# Minibinder design against the toxin RelE

The target is the bacterial addiction module toxin RelE.

Target sequence: MARKWKVYYYSESEDEESEIEIFINSKDDRNQAKILAWIEKLEELGPNLPRPYADILKDGIHELRIKLSGDQVRILYFFCYKDYVILTNQFIKRSDKVPKSEIDKAVKRREKFLKKYPEKEIGKLLS

Starting binder: MSRYFIRPYPRADALRALLRVLRSNRGIDDEMREIAVFLVSHADRYGSPELKRLARRLRRELNRQ

All structures and binding effects described here, however plausible, are computed predictions rather than measurements.

## 1. I6V/M32F/I35W/F38L

The first candidate, I6V/M32F/I35W/F38L, is predicted to impair binding severely. In the starting binder, Ile6 on the strand rests against target Tyr8 and Phe113. On the second helix, Met32 meets target Arg30, Ile35 meets Lys34 and Ala37, and Phe38 meets Edge residues Glu40 and Lys41. With both patches altered, the binder has no reliable placement, and the start remains the working design.

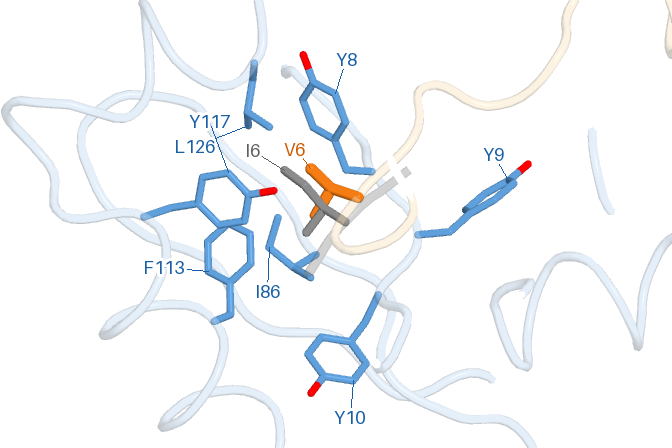
I6V near target Tyr8, Phe113 and Tyr117, with the old side chain gray, the new one orange and target residues blue. These views use one predicted model apiece and draw its polar contacts as dashes; a bond that most other predictions lack is treated as absent in the text.

## 2. I6F/R11D/L18V/H42R

I6F/R11D/L18V/H42R is predicted to improve binding. The larger Phe6 keeps target Tyr8 and Phe113 and also reaches Tyr117, Ile122 and Leu126. Arg42 turns a hydrogen bond to target Glu40 into salt bridges with Glu40, Glu43 and Glu44. These gains plausibly outweigh two costs on the first helix: Asp11 faces target Glu43 with a like charge where arginine made a salt bridge, and Val18 only grazes target Ala33. All four replacements enter the working design.

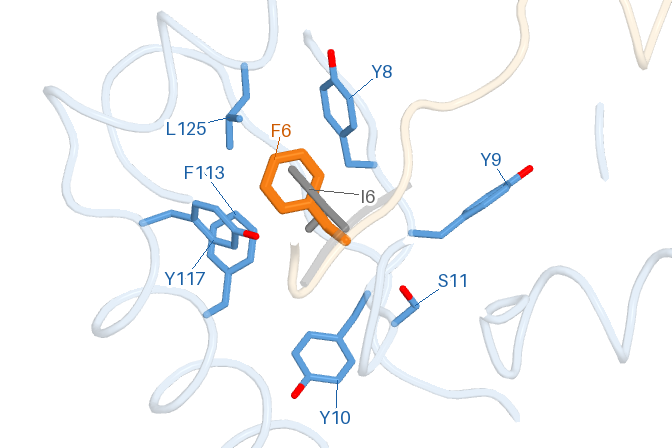
I6F among target Tyr8, Phe113, Tyr117 and Leu125.

## 3. P8R/A14L

Predicted binding is essentially unchanged by P8R/A14L. Arg8 gives up the proline's contact with target Tyr8, while Leu14 on the first helix touches target Glu40 as well as Leu36. The binder shifts, gaining contacts at target Arg30 and losing some at Asp29 and Ala33. The exchanges seem to cancel, and neither replacement is kept.

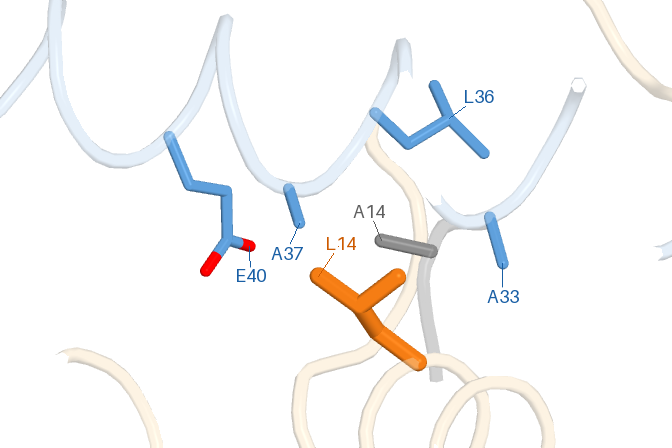
A14L beside target Ala33, Leu36, Ala37 and Glu40.

## 4. Y4H/F38L

Y4H/F38L is predicted to impair binding greatly. Binder Tyr4, in the N-terminal loop, lies against target Tyr117 and Leu125, and binder Phe38 against Glu40 and Lys41. Both replacements are smaller and may cover these surfaces less well, but there is no dependable pose to inspect.

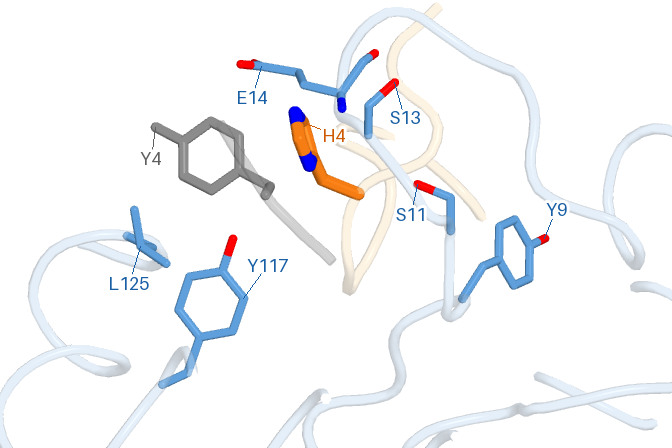
Y4H laid onto the earlier pose, near target Glu14, Tyr117 and Leu125.

## 5. R7Y/F38Y

The pair R7Y/F38Y is predicted to impair binding. Binder Arg7 pairs its backbone with target Tyr9, hydrogen-bonds to the backbones of Glu14 and Glu16, and forms a salt bridge with Glu21. Tyrosine holds none of these. Tyr38 trades packing on target Glu40 for a hydrogen bond to Glu44, but losing the arginine's network looks the greater cost.

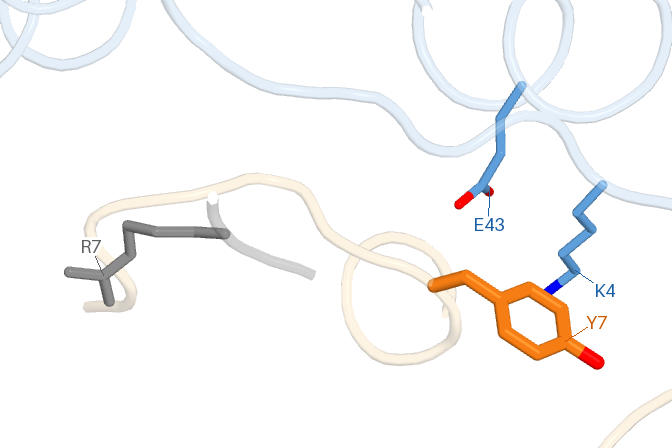
R7Y near target Lys4 and Glu43, with the old binder laid onto the new pose.

## 6. F38N/L39M

F38N/L39M is predicted to impair binding sharply. Binder Phe38 and Leu39 together cover Ala37, Glu40 and Lys41 on a target helix. A small, polar asparagine is probably a poor partner for the aliphatic stems of those charged residues, though no convincing complex emerges and methionine may share the blame.

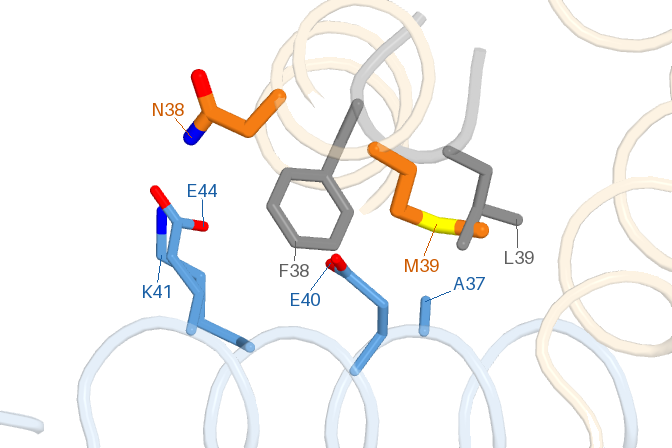
F38N/L39M opposite target Ala37, Glu40, Lys41 and Glu44.

## 7. F5Y/P8V/D11E/D13E

Together, F5Y/P8V/D11E/D13E are predicted to impair binding. Tyr5 keeps the backbone pairing with target Ser11 and adds contact with Glu12, but loses a backbone hydrogen bond to Tyr117. Val8 still meets target Tyr8, and the new glutamates hardly reach the target. These modest changes do not clearly explain the result.

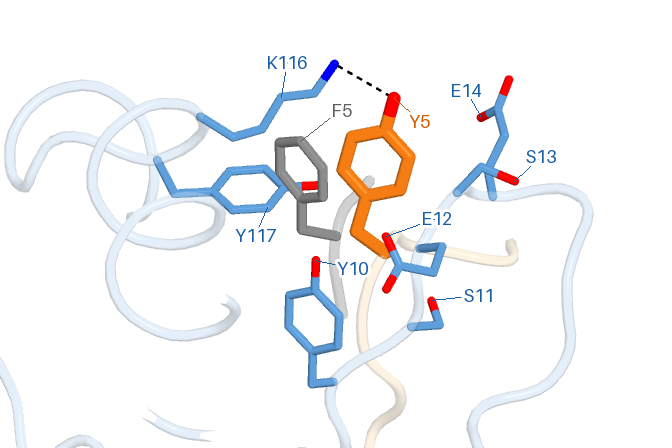
F5Y beside target Ser11, Glu12, Lys116 and Tyr117.

## 8. F6H/R7Y/F38Y/Y46L

F6H/R7Y/F38Y/Y46L is predicted to impair binding. In a shifted pose, His6 leaves the hydrophobic patch around target Tyr8 and Phe113, and Tyr7 offers only packing on target Tyr9 in place of the arginine's polar bonds. Tyr38 again reaches target Glu44, while Leu46 largely withdraws from the target's N-terminus. The weakened strand contacts are a likely cause.

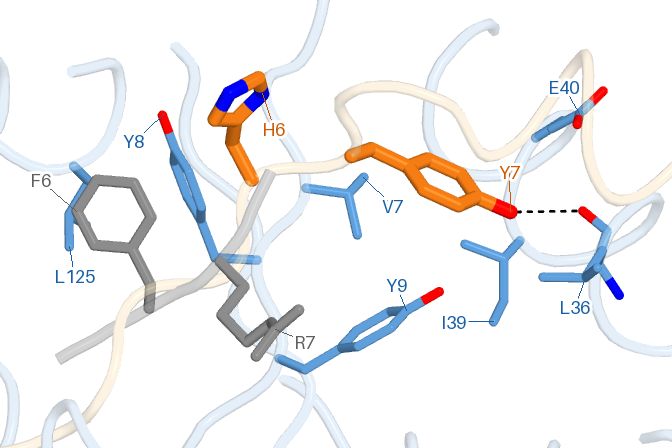
F6H/R7Y near target Val7, Tyr8 and Tyr9, with the old binder laid onto the new pose.

## 9. R45E/Y46F

R45E/Y46F is predicted to improve binding. The local contacts do not say why: Glu45, ending the second helix, loses a salt bridge with target Glu44, and Phe46 keeps target Ala2 but releases Met1.

The pose also changes. Binder Arg7 now pairs with the backbone of target Val7, contacts Tyr9 and forms salt bridges with Glu40 and Glu43, while binder Tyr9 reaches target Ala2. The benefit may lie in this rearrangement. Both replacements join the working design.

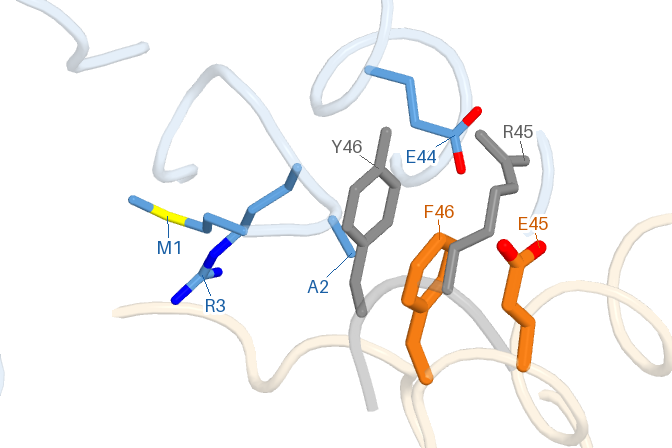
R45E/Y46F beside target Met1, Ala2, Arg3 and Glu44.

## 10. Y4R/R7Y/R16A/F38Y

Y4R/R7Y/R16A/F38Y is predicted to impair binding heavily. Tyr7 merely brushes target Val7, forfeiting the arginine's hydrogen bonds and salt bridges. New contacts from Arg4 to target Glu14, and from Tyr38 to the target helix backbone, apparently cannot compensate. Position 16 makes no lasting contact in either form.

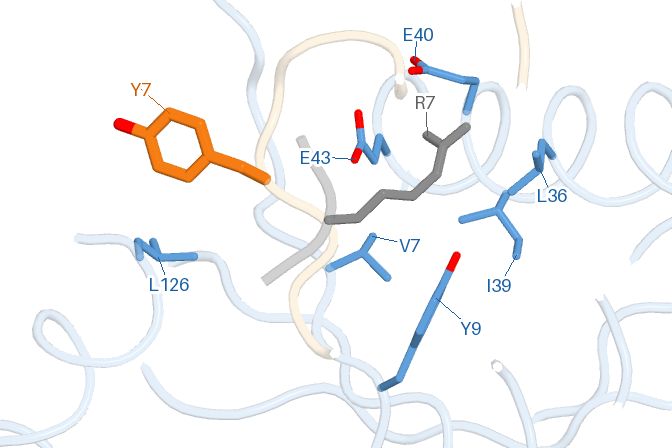
R7Y among target Val7, Tyr9, Glu40 and Glu43.

## 11. R7Y/F38Y

On the current working design, R7Y/F38Y is again predicted to impair binding. This time the binder shifts, and Tyr7 pairs with target Tyr9 and hydrogen-bonds to Ser18 and Glu21, while Tyr38 bonds to the target helix. A neutral ring still cannot replace the arginine's salt bridges, which may matter, although the two replacements are not tested separately.

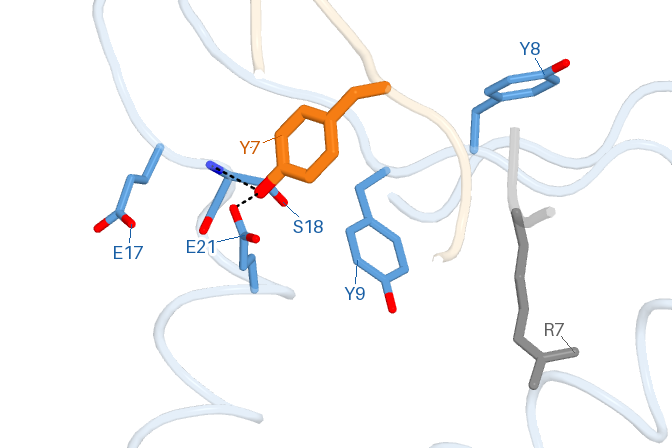
R7Y near target Tyr9, Ser18 and Glu21, with the old binder laid onto the new pose.

## 12. L39Y/F46M

L39Y/F46M is predicted to impair binding drastically. Binder Leu39 sits against target Ala37, where a tyrosine may be too bulky, and Met46 removes the ring that touches target Ala2. The candidate cannot be placed with confidence, so crowding remains an inference.

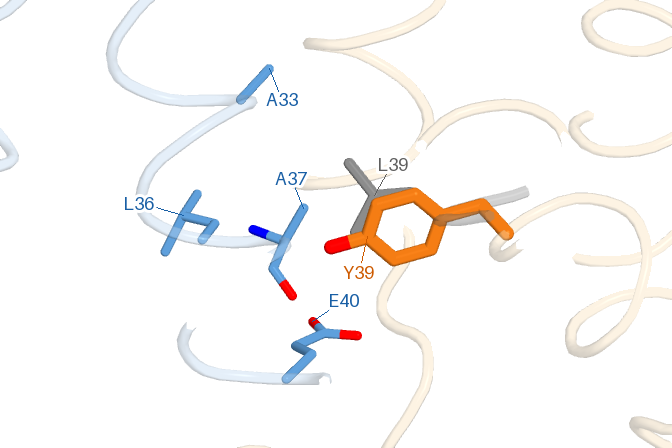
L39Y facing target Ala33, Leu36, Ala37 and Glu40.

## 13. F6H/Y9V

With F6H/Y9V, binding is predicted to be much impaired. Binder Phe6 nestles among target residues including Tyr8, Tyr84, Ile122 and Leu126, whereas histidine only skims Tyr8 and Tyr9. Val9 loses the tyrosine's packing on the target's N-terminus and acidic helix face, along with its hydrogen bond to Glu44. Two aromatic contacts thus go at once, with little in return.

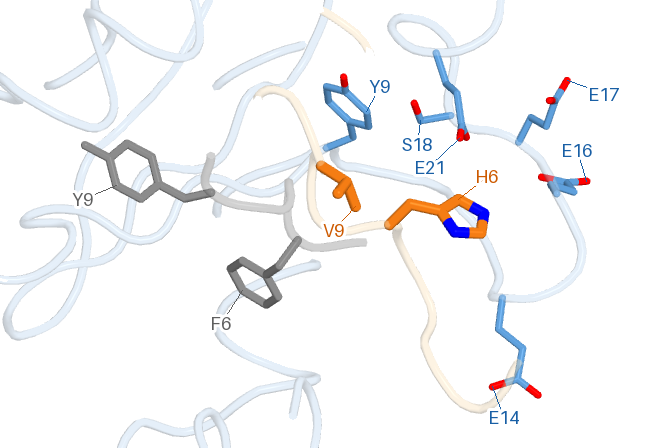
F6H/Y9V near target Tyr9, Glu16 and Glu21, with the old binder laid onto the new pose.

## 14. R3L/A14K/M32L/L39N

R3L/A14K/M32L/L39N is predicted to impair binding severely, leaving no trustworthy pose. Binder Arg3 is peripheral in the working design, but Ala14, Met32 and Leu39 lie against target Leu36, Arg30 and Ala37, respectively. Putting lysine and asparagine into nonpolar contacts is a reasonable suspect.

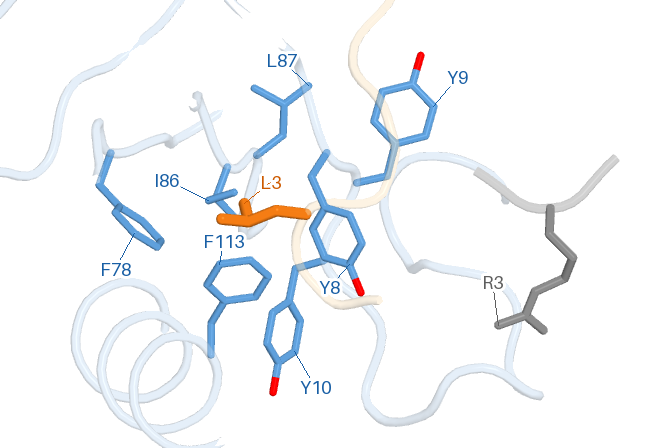
R3L laid onto the earlier pose, near target Tyr8, Tyr10 and Phe113.

## 15. M1F/R7Q

M1F/R7Q is predicted to impair binding. Phe1 finds no stable partner, and the methionine had little contact to lose. As the pose shifts, Gln7 hydrogen-bonds to the backbones of target Tyr9 and Glu16, but the salt bridges to Glu40 and Glu43 disappear. This again suggests that charge matters at position 7.

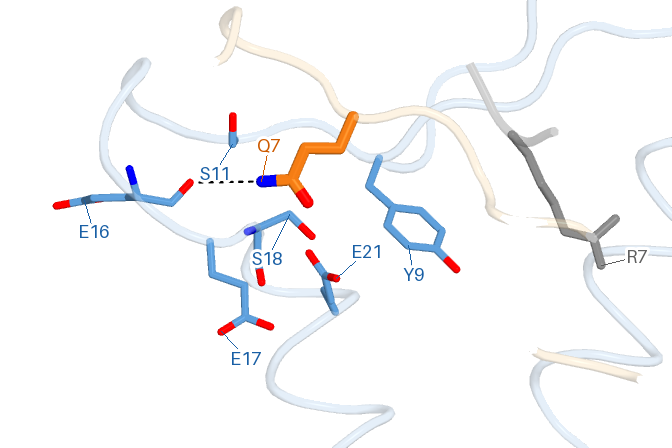
R7Q near target Tyr9, Glu16 and Glu21, with the old binder laid onto the new pose.

## 16. Y4L/F6R/Y9E/R42Q

Y4L/F6R/Y9E/R42Q leaves predicted binding about level. The binder moves so that Leu4 covers target Tyr8, Phe113 and Leu126, apparently taking over the hydrophobic role of Phe6, while Arg6 forms a salt bridge with target Glu43. Against that, Glu9 loses the tyrosine's contacts and Gln42 the salt bridge to target Glu44. The working design stays as it is.

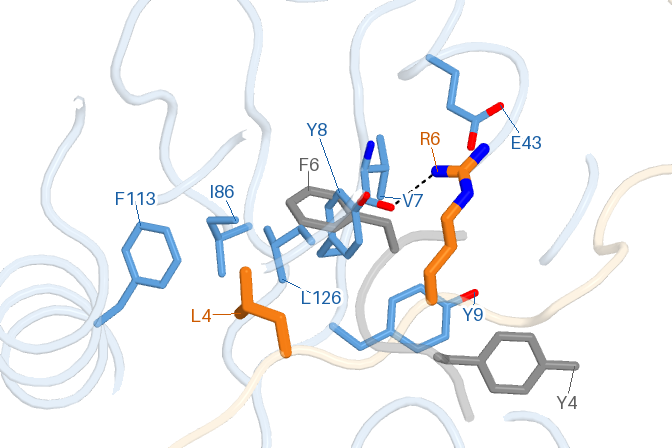
Y4L/F6R among target Tyr8, Glu43, Phe113 and Leu126.

## 17. L15F/G47S

L15F/G47S is predicted to improve binding. Neither position 15 in the first helix nor position 47 in a loop steadily touches the target, before or after, so the effect is presumably indirect, perhaps through the binder's own packing. In the shifted pose, binder Arg3 hydrogen-bonds to target Tyr117, Tyr4 regains target Leu125, and Phe5 pairs again with target Ser11. Both replacements are carried forward.

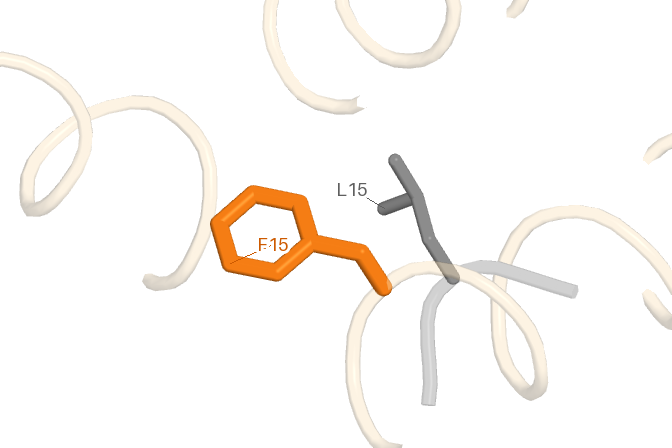
L15F, with no target residue close enough to be drawn.

## 18. R3Y/D11L/V18L/E45R

R3Y/D11L/V18L/E45R is predicted to impair binding greatly. Tyr3 loses the backbone hydrogen bond to target Tyr117, Leu11 the salt bridge with target Lys4, and Arg45 the contact with target Met1. Binder Tyr9 also unpairs from target Val7. These losses seem to outweigh Leu18's closer fit against target Ala33 and the removal of like charges near the target's glutamates.

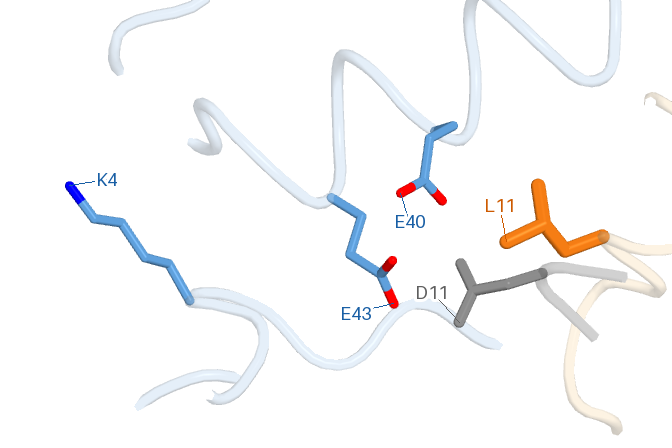
D11L beside target Lys4, Glu40 and Glu43.

## The final design and what RelE favors

Candidate 17 is the best overall, carrying I6F/R11D/L15F/L18V/H42R/R45E/Y46F/G47S, and is predicted to bind far better than the start.

Final binder: MSRYFFRPYPDADAFRAVLRVLRSNRGIDDEMREIAVFLVSRADEFSSPELKRLARRLRRELNRQ

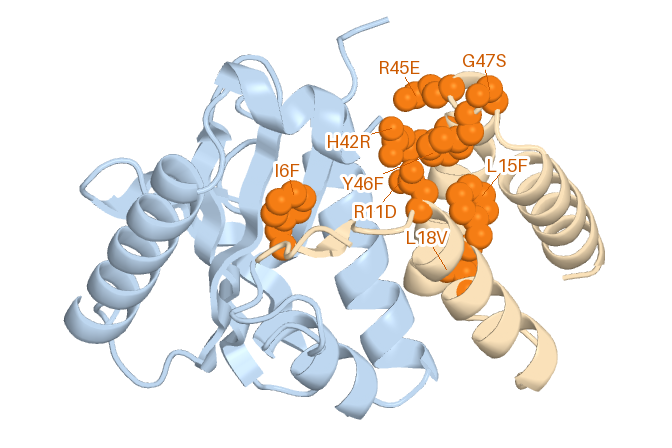
The final complex, with the target pale blue, the binder pale orange and side chains that differ from the start as orange spheres.

The predictions favor an extended binder segment, residues 4 to 9, whose backbone pairs with the target between Val7 and Glu14. Within it, they favor a large hydrophobic side chain on the patch formed by target Tyr8, Phe113 and Leu126. Phe6 supplies this, though Leu4 appears able to substitute in another pose. Position 7 seems best as arginine, which finds target glutamates in different poses. Binder Tyr9 adds packing and hydrogen bonds, although its loss can be offset.

Along the target helix, the favored design keeps small residues at 14 and 17 and nonpolar Val21, Met32, Ile35, Phe38 and Leu39. Complementary charges flank them: binder Arg20 meets target Asp29, binder Asp29 and Glu31 meet the target's Arg30 and Lys34 patch, and binder Arg42 meets target Glu40 and Glu43.

The predictions argue against histidine at 6, a neutral residue at 7, and the replacements tried for Phe38 and Leu39, though each was tested only alongside other changes. They also favor judging the whole pose, since predicted binding can improve when a salt bridge is lost or when only residues away from the interface change.